# Shaping a minibinder for a DinB-like protein

The target is a DinB-like domain-containing protein from a Chloroflexia bacterium: MPESTPSPAVAEAIARIERSWQRLNAELDQIPRQRMLESGAVGVWSIKDLLGHIAYWDSEALGAGQRHLAGEPDPDYDFDAINAREAALRADRGLDEQWAEMNQAHQAVVAYVRAQSGDEPTALGLCGCLEGYTHEHYDTHAADVRAWRDRAGL

The starting binder has 74 residues: DEEDEEERRKIKNKRARILMRILRPLYMELYDLIAEQLENPDDEDSEERKERIEEIEEIIKILARRLAELMWEP

Predicted complex (target, then binder):
Amino acid sequence: MPESTPSPAVAEAIARIERSWQRLNAELDQIPRQRMLESGAVGVWSIKDLLGHIAYWDSEALGAGQRHLAGEPDPDYDFDAINAREAALRADRGLDEQWAEMNQAHQAVVAYVRAQSGDEPTALGLCGCLEGYTHEHYDTHAADVRAWRDRAGL
Amino acid sequence: DEEDEEERRKIKNKRARILMRILRPLYMELYDLIAEQLENPDDEDSEERKERIEEIEEIIKILARRLAELMWEP
Repeated sequence: MPESTPSPAVAEAIARIERSWQRLNAELDQIPRQRMLESGAVGVWSIKDLLGHIAYWDSEALGAGQRHLAGEPDPDYDFDAINAREAALRADRGLDEQWAEMNQAHQAVVAYVRAQSGDEPTALGLCGCLEGYTHEHYDTHAADVRAWRDRAGL
Repeated sequence: DEEDEEERRKIKNKRARILMRILRPLYMELYDLIAEQLENPDDEDSEERKERIEEIEEIIKILARRLAELMWEP
């Protein structure tokens, strides 16, 4: 099913999310695969753990978007508890599986925004809702990955 | 101890929720202004609107960095 062509404003909002995604992946692409399992790259996490962390919050962004459109509040997140729980659930996943999950979660968020493109106020409100889970989150972790690359000589 | 750590965690989570509630309407205003600027790039309000966009982007940068410290760092 073809999506509606987004307005220039919706296209720009999506582009801001995609540019931050590209900045994150530019950092990740410089890391040898064998180094992605080393603990301590970001706090206590390996890069593989970080991929799962990003995947989880992109998946939560879909729920947040649905709640936003329904006029429902966000849950009272316990961020540290959620982050620890989700890392533990993914601890035994392979790197390729975790990378695929992250990419699929990102694509689902973008697809969700694009599906609203025929209604500009709705799509822009949704982008505003999603920024903390996506654009801001990706840039935060792109900086974290860059800092680890510098420490590791990568 | 355990009780003090739980209280610190509750405060951290509350501050993050407050920042999220502040940031969302700022992003909504930002995108509304971007939409207007793209639709009417040469109207008499264009320069003031650009200045407001820049102002909101700077505010968001400050608050979003603070939020990231609360949400994604131990």

The binder's two helices lie across a largely helical site. Helix 1 runs from an acidic target loop (D74 to D80), past G128, E131 and E136, to P8 and A9. Helix 2 and the tail reach the target's F79, N83 and a cluster around W57.

All structures and binding effects here come from computation, not measurement. Each trial changes the best design so far and is compared with it; "position" always refers to the binder.

## What do N to R at position 13 and R to L at position 17 do?

Binder N13 hydrogen-bonds to target D78 and the F79 backbone, while binder R17 forms a salt bridge with D76. The predicted effect is strongly negative. No reliable binding pose emerges, perhaps because both links to the loop are disturbed.

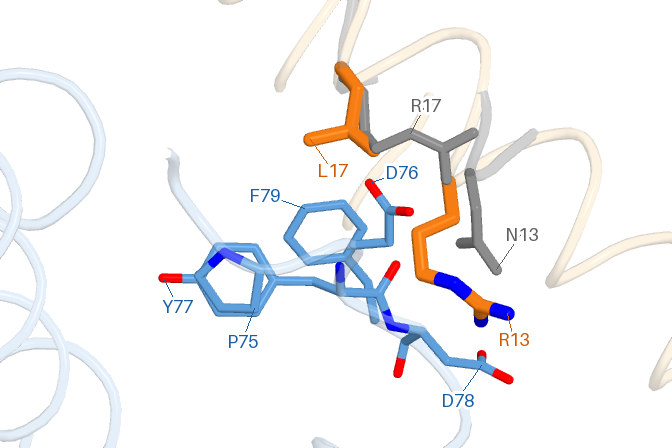
Changes at 13 and 17, overlaid on the earlier pose near target D76 and D78, with old side chains gray, new ones orange and target residues blue. Here and below, any dashes link polar atoms that lie close in one sampled model; some don't hold up in repeat predictions, and the text doesn't count them.

## What about N to Y at position 13, R to H at 17 and A to Y at 35?

Besides the same two loop contacts, this alters binder A35, which grazes target A9, E120 and L124. The variant ranks far worse. Its placement is uncertain, and the rings may suit the acidic loop poorly.

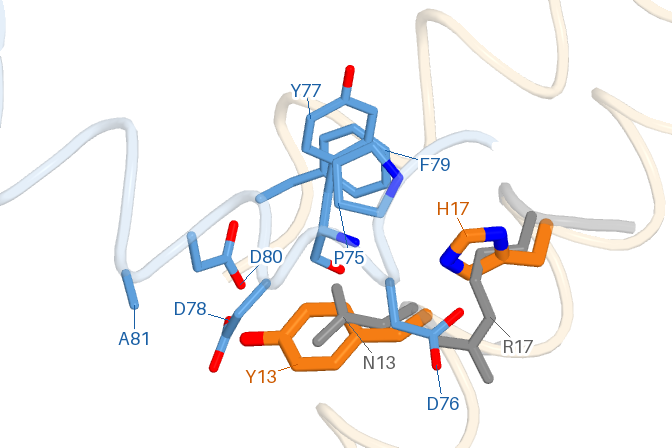
Changes at 13 and 17, overlaid on the earlier pose near target D76 to F79.

## How does L to Y at position 38 fare?

Binder L38 rests against target P8 and A9. The change is predicted to be tolerated, without displacing the starting design. Tyrosine covers the same residues, so its extra bulk seems to add little.

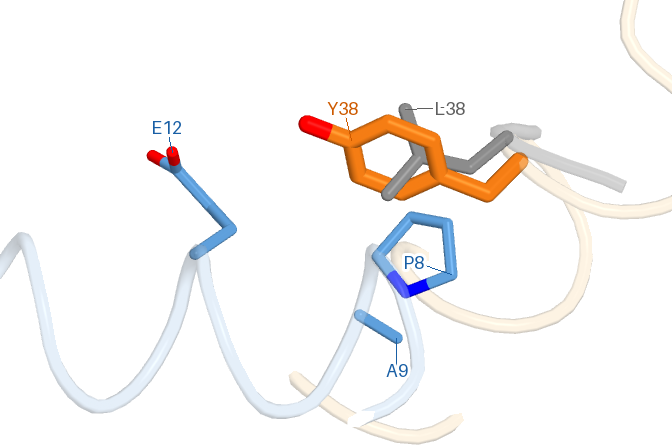
L to Y at 38 beside target P8 and A9.

## What follows from I to Q at position 34?

Binder I34 only brushes target E12 and R16. The result is a large predicted loss. Glutamine still brushes R16, so the contacts offer little explanation; isoleucine may help hold the binder's helices together.

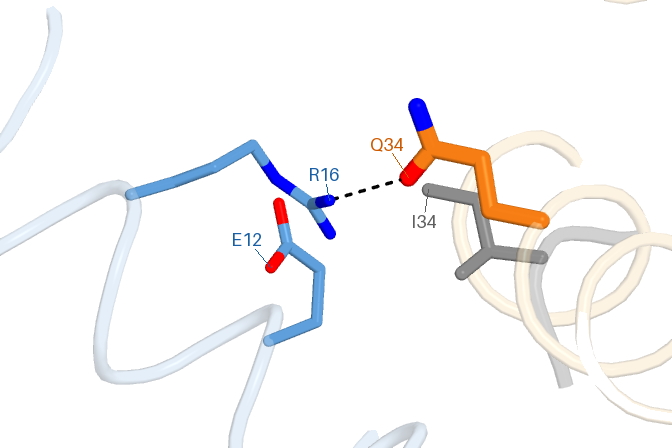
I to Q at 34 near target E12 and R16.

## How about N to H at position 13 and A to V at 16?

Binder N13 bonds to target D78 and F79, and binder A16 packs against F79. This pair is predicted to bind worse. Valine keeps its contact, but histidine trades the original hydrogen bonds for one to the target's Y77 backbone, possibly a poorer fit.

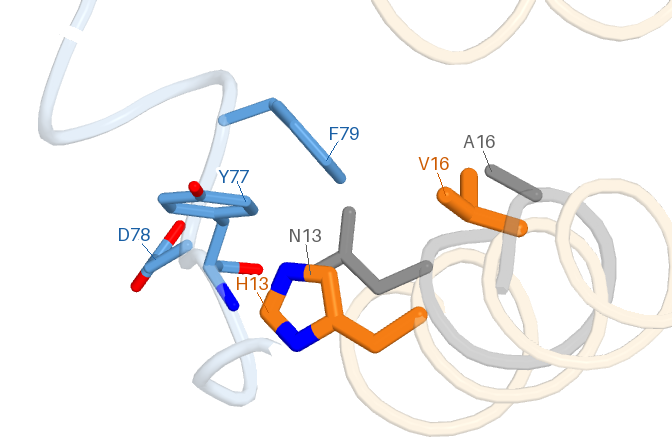
Changes at 13 and 16 beside target Y77, D78 and F79.

## What does M to Y at position 71 do?

Binder M71 lies against target F79, and its backbone hydrogen-bonds to N83. The predicted effect is negative. Tyrosine still meets F79, but the N83 bond goes, as do binder W72's contacts with target W57 and H137 and the D76 salt bridge. Despite new contacts elsewhere, the rigid ring may unseat the tail.

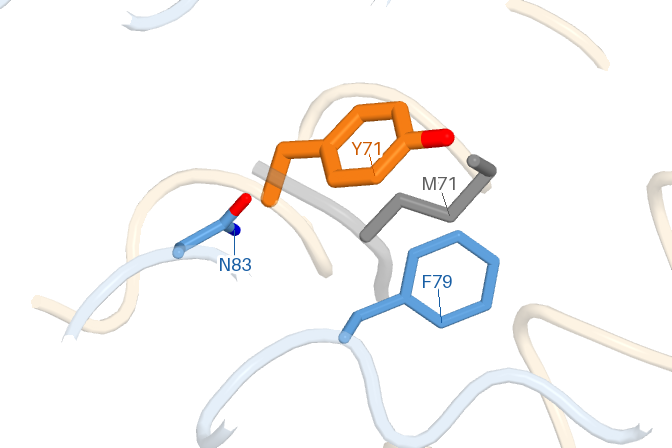
M to Y at 71 beside target F79 and N83.

## What comes of R to Y at position 17, R to E at 24 and Y to F at 27?

The two arginines pair with target D76 and D74, while binder Y27 packs around G128 and hydrogen-bonds to E136. The variant ranks worse. It adopts a different pose in which none of the three holds a steady contact, plausibly because all have lost their attraction to carboxylates.

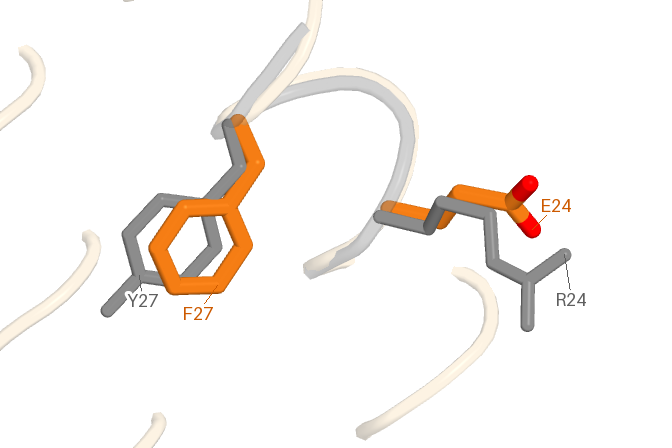
Changes at 24 and 27, with the old binder overlaid on the new pose.

## How does L to K at position 23 fare?

Binder L23 has no lasting contact with the target. The change brings a predicted gain and is carried forward. Lysine lies against target E136 and forms a salt bridge with it, the likely source of the benefit.

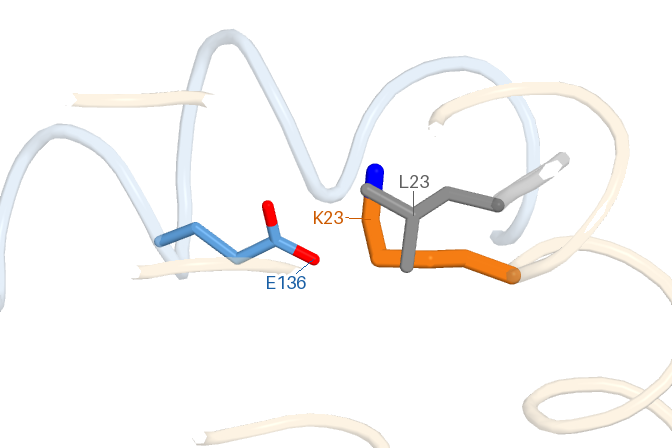
L to K at 23 beside target E136.

## What about E to D at position 39, A to V at 64 and L to F at 70?

Of these binder residues, only A64 steadily touches the target, at E136. Together the changes are predicted to be damaging. Valine still meets E136 and may crowd it, while phenylalanine skims target F79 and D80; no single cause is isolated.

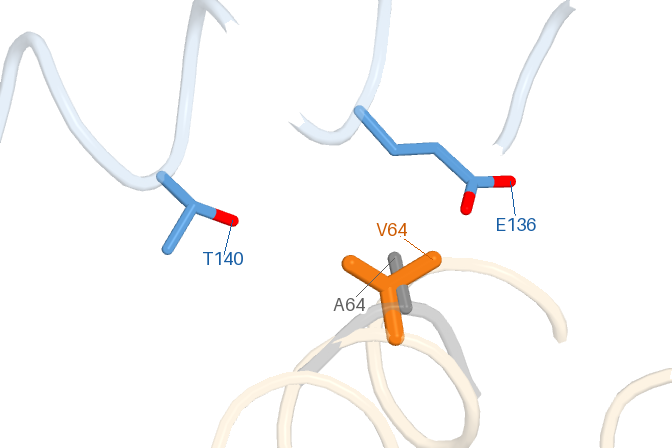
A to V at 64 near target E136 and T140.

## What do A to N at position 35 and A to D at 64 do?

Binder A35 grazes target A9, and binder A64 sits against E136. This variant is predicted to bind far worse. Asparagine packs on A9, but aspartate puts a negative charge beside E136, making repulsion a likely contributor.

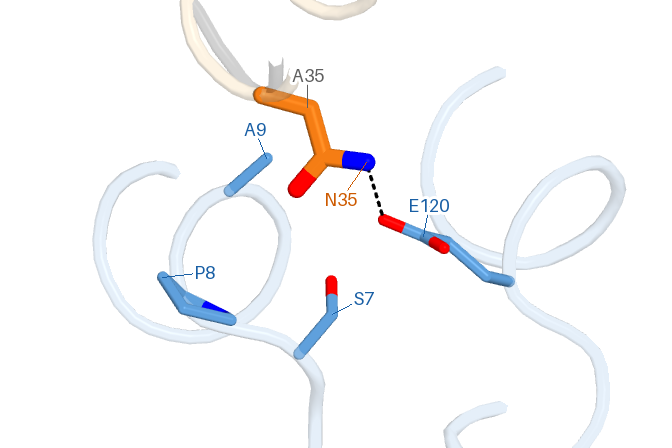
A to N at 35 near target A9, with the old binder overlaid on the new pose.

## What follows from M to F at position 28?

Binder M28 packs against target G125. The variant ranks about the same and is not kept. The ring also reaches target H68 and G128, but binder Y31 loses L124, so the differences may cancel.

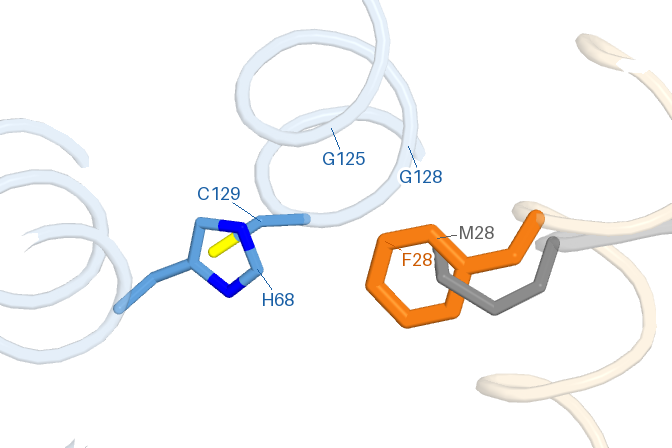
M to F at 28 near target H68, G125 and G128, with the old binder overlaid on the new pose.

## How about R to K at position 24 and Y to F at 31?

Binder R24 now rests on target C129. Binder Y31 nestles among target A13, R16, L124, C127, G128 and E131, hydrogen-bonding to the last. The predicted effect is positive, and both changes stay. Lysine hydrogen-bonds to target H68, and phenylalanine keeps the packing, suggesting the hydroxyl is dispensable. Either change could be responsible.

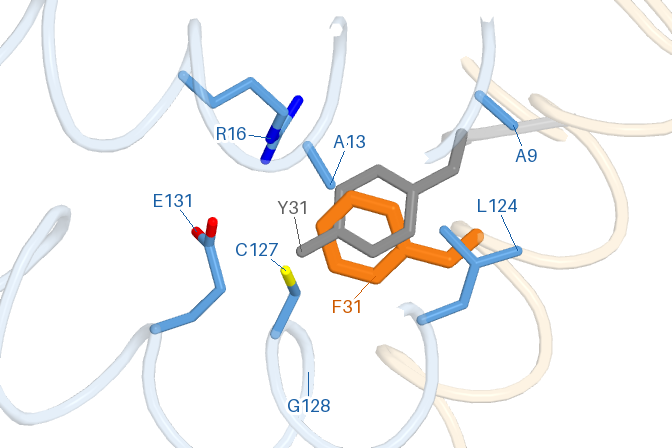
Y to F at 31 among target A13, R16, L124 and E131.

## What comes of R to E at position 21, L to A at 67 and E to P at 73?

None of these binder residues touches the target steadily. The set is predicted to be advantageous and is carried forward. Proline packs against target W45 and N83, and binder M20 reaches Y133. That packing may outweigh the new glutamate's closeness to target D74 and the loss of the H68 bond, though credit cannot be divided.

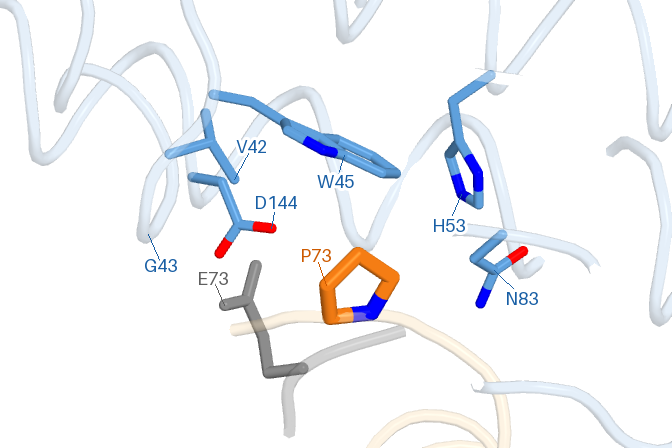
E to P at 73 near target W45 and N83.

## What do N to D at position 13 and A to L at 64 do?

Binder N13 hydrogen-bonds to target D78, and binder A64 touches E136. A large predicted loss follows. Aspartate bonds to the target's F79 backbone but probably repels D78, while leucine may be too bulky beside E136.

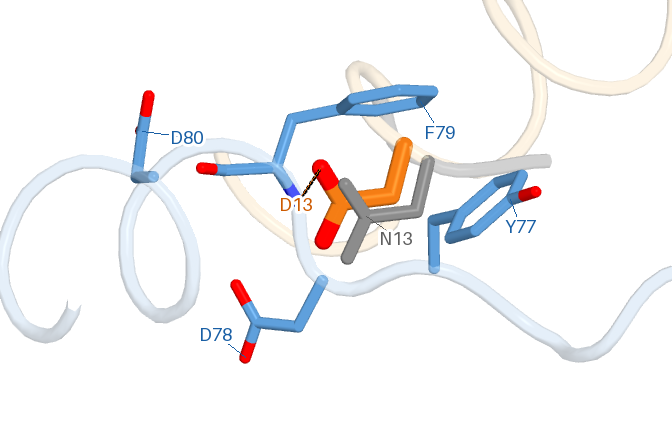
N to D at 13 beside target D78 and F79.

## What about R to S at position 17, K to Y at 23 and Y to P at 27?

Binder R17 and K23 form salt bridges with target D76 and E136, and binder Y27 hydrogen-bonds to E131 and E136. The variant ranks far worse. The model cannot place it reliably; three partners for acidic residues are gone, and proline may distort helix 1.

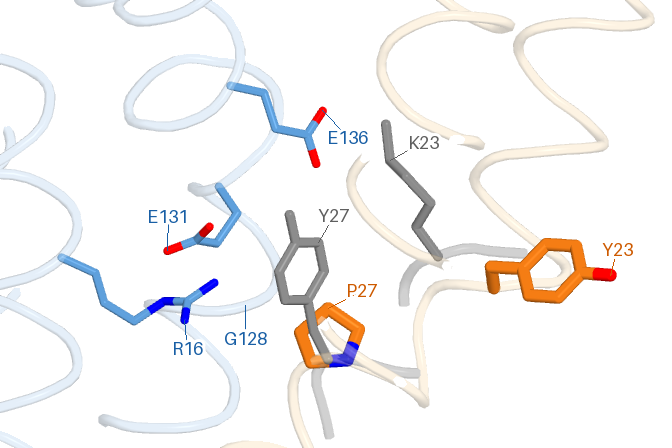
Changes at 23 and 27, overlaid on the earlier pose near target E131 and E136.

## How do K to H at positions 23 and 24 and Y to D at 27 fare?

Binder K23 and Y27 engage target E136, Y27 also bonds to E131, and binder K24 skims D74. The changes are predicted to be very damaging. No dependable pose results, perhaps because mostly neutral histidines and an aspartate suit this acidic surface badly.

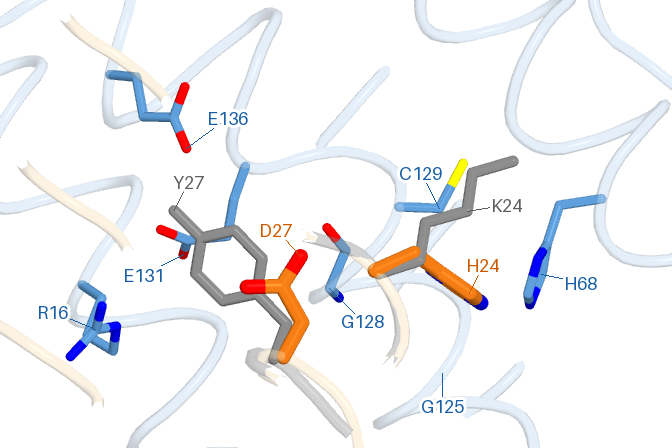
Changes at 24 and 27, overlaid on the earlier pose near target H68, E131 and E136.

## What follows from R to Y at position 17 and L to I at 30?

Binder R17 pairs with target D76, and binder L30 brushes target R16. The pair is predicted to bind worse. Isoleucine still brushes R16, but tyrosine finds no steady partner and binder N13 loses its D78 bond, suggesting a loosened hold on the loop.

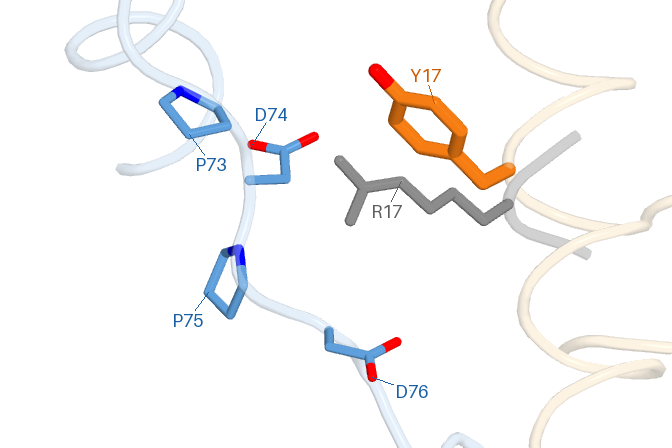
R to Y at 17 near target D74 and D76.

## What does this target want from a binder?

The best design overall is: DEEDEEERRKIKNKRARILMEIKKPLYMELFDLIAEQLENPDDEDSEERKERIEEIEEIIKILARRAAELMWPP

It carries E21, K23, K24, F31, A67 and P73, and ranks far better than the start, with a confidently predicted interface.

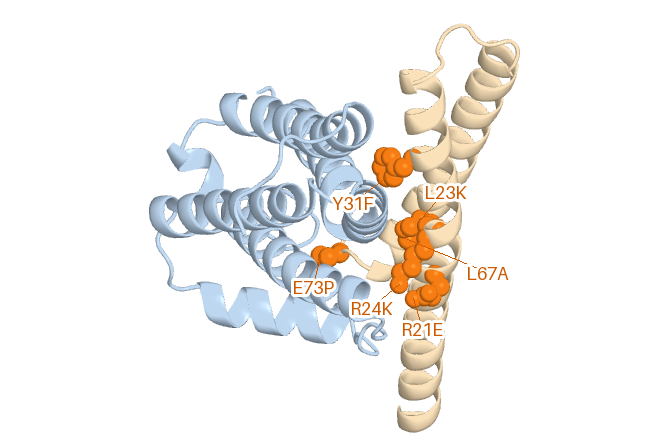
The final complex, target pale blue and binder pale orange, with changed side chains as orange spheres.

The predictions favor positive or hydrogen-bonding side chains facing the target's acids. Binder R9, K12, N13 and R17 meet the loop's aspartates, while binder K23 and Y27 both engage E136. Only K23's benefit is shown by a single change.

They also favor close packing: phenylalanine at position 31 against target L124 and C127, methionine at 71 against F79, tryptophan at 72 among H53, W57 and H137, and proline at 73 against W45. Positions 28 and 38 tolerate the aromatic rings tried.

The predictions argue against glutamine at 34 and tyrosine at 71. On evidence from combined changes, they also discourage replacing binder N13, R17 or Y27, enlarging A64, and placing aspartate directly against target D78 or E136.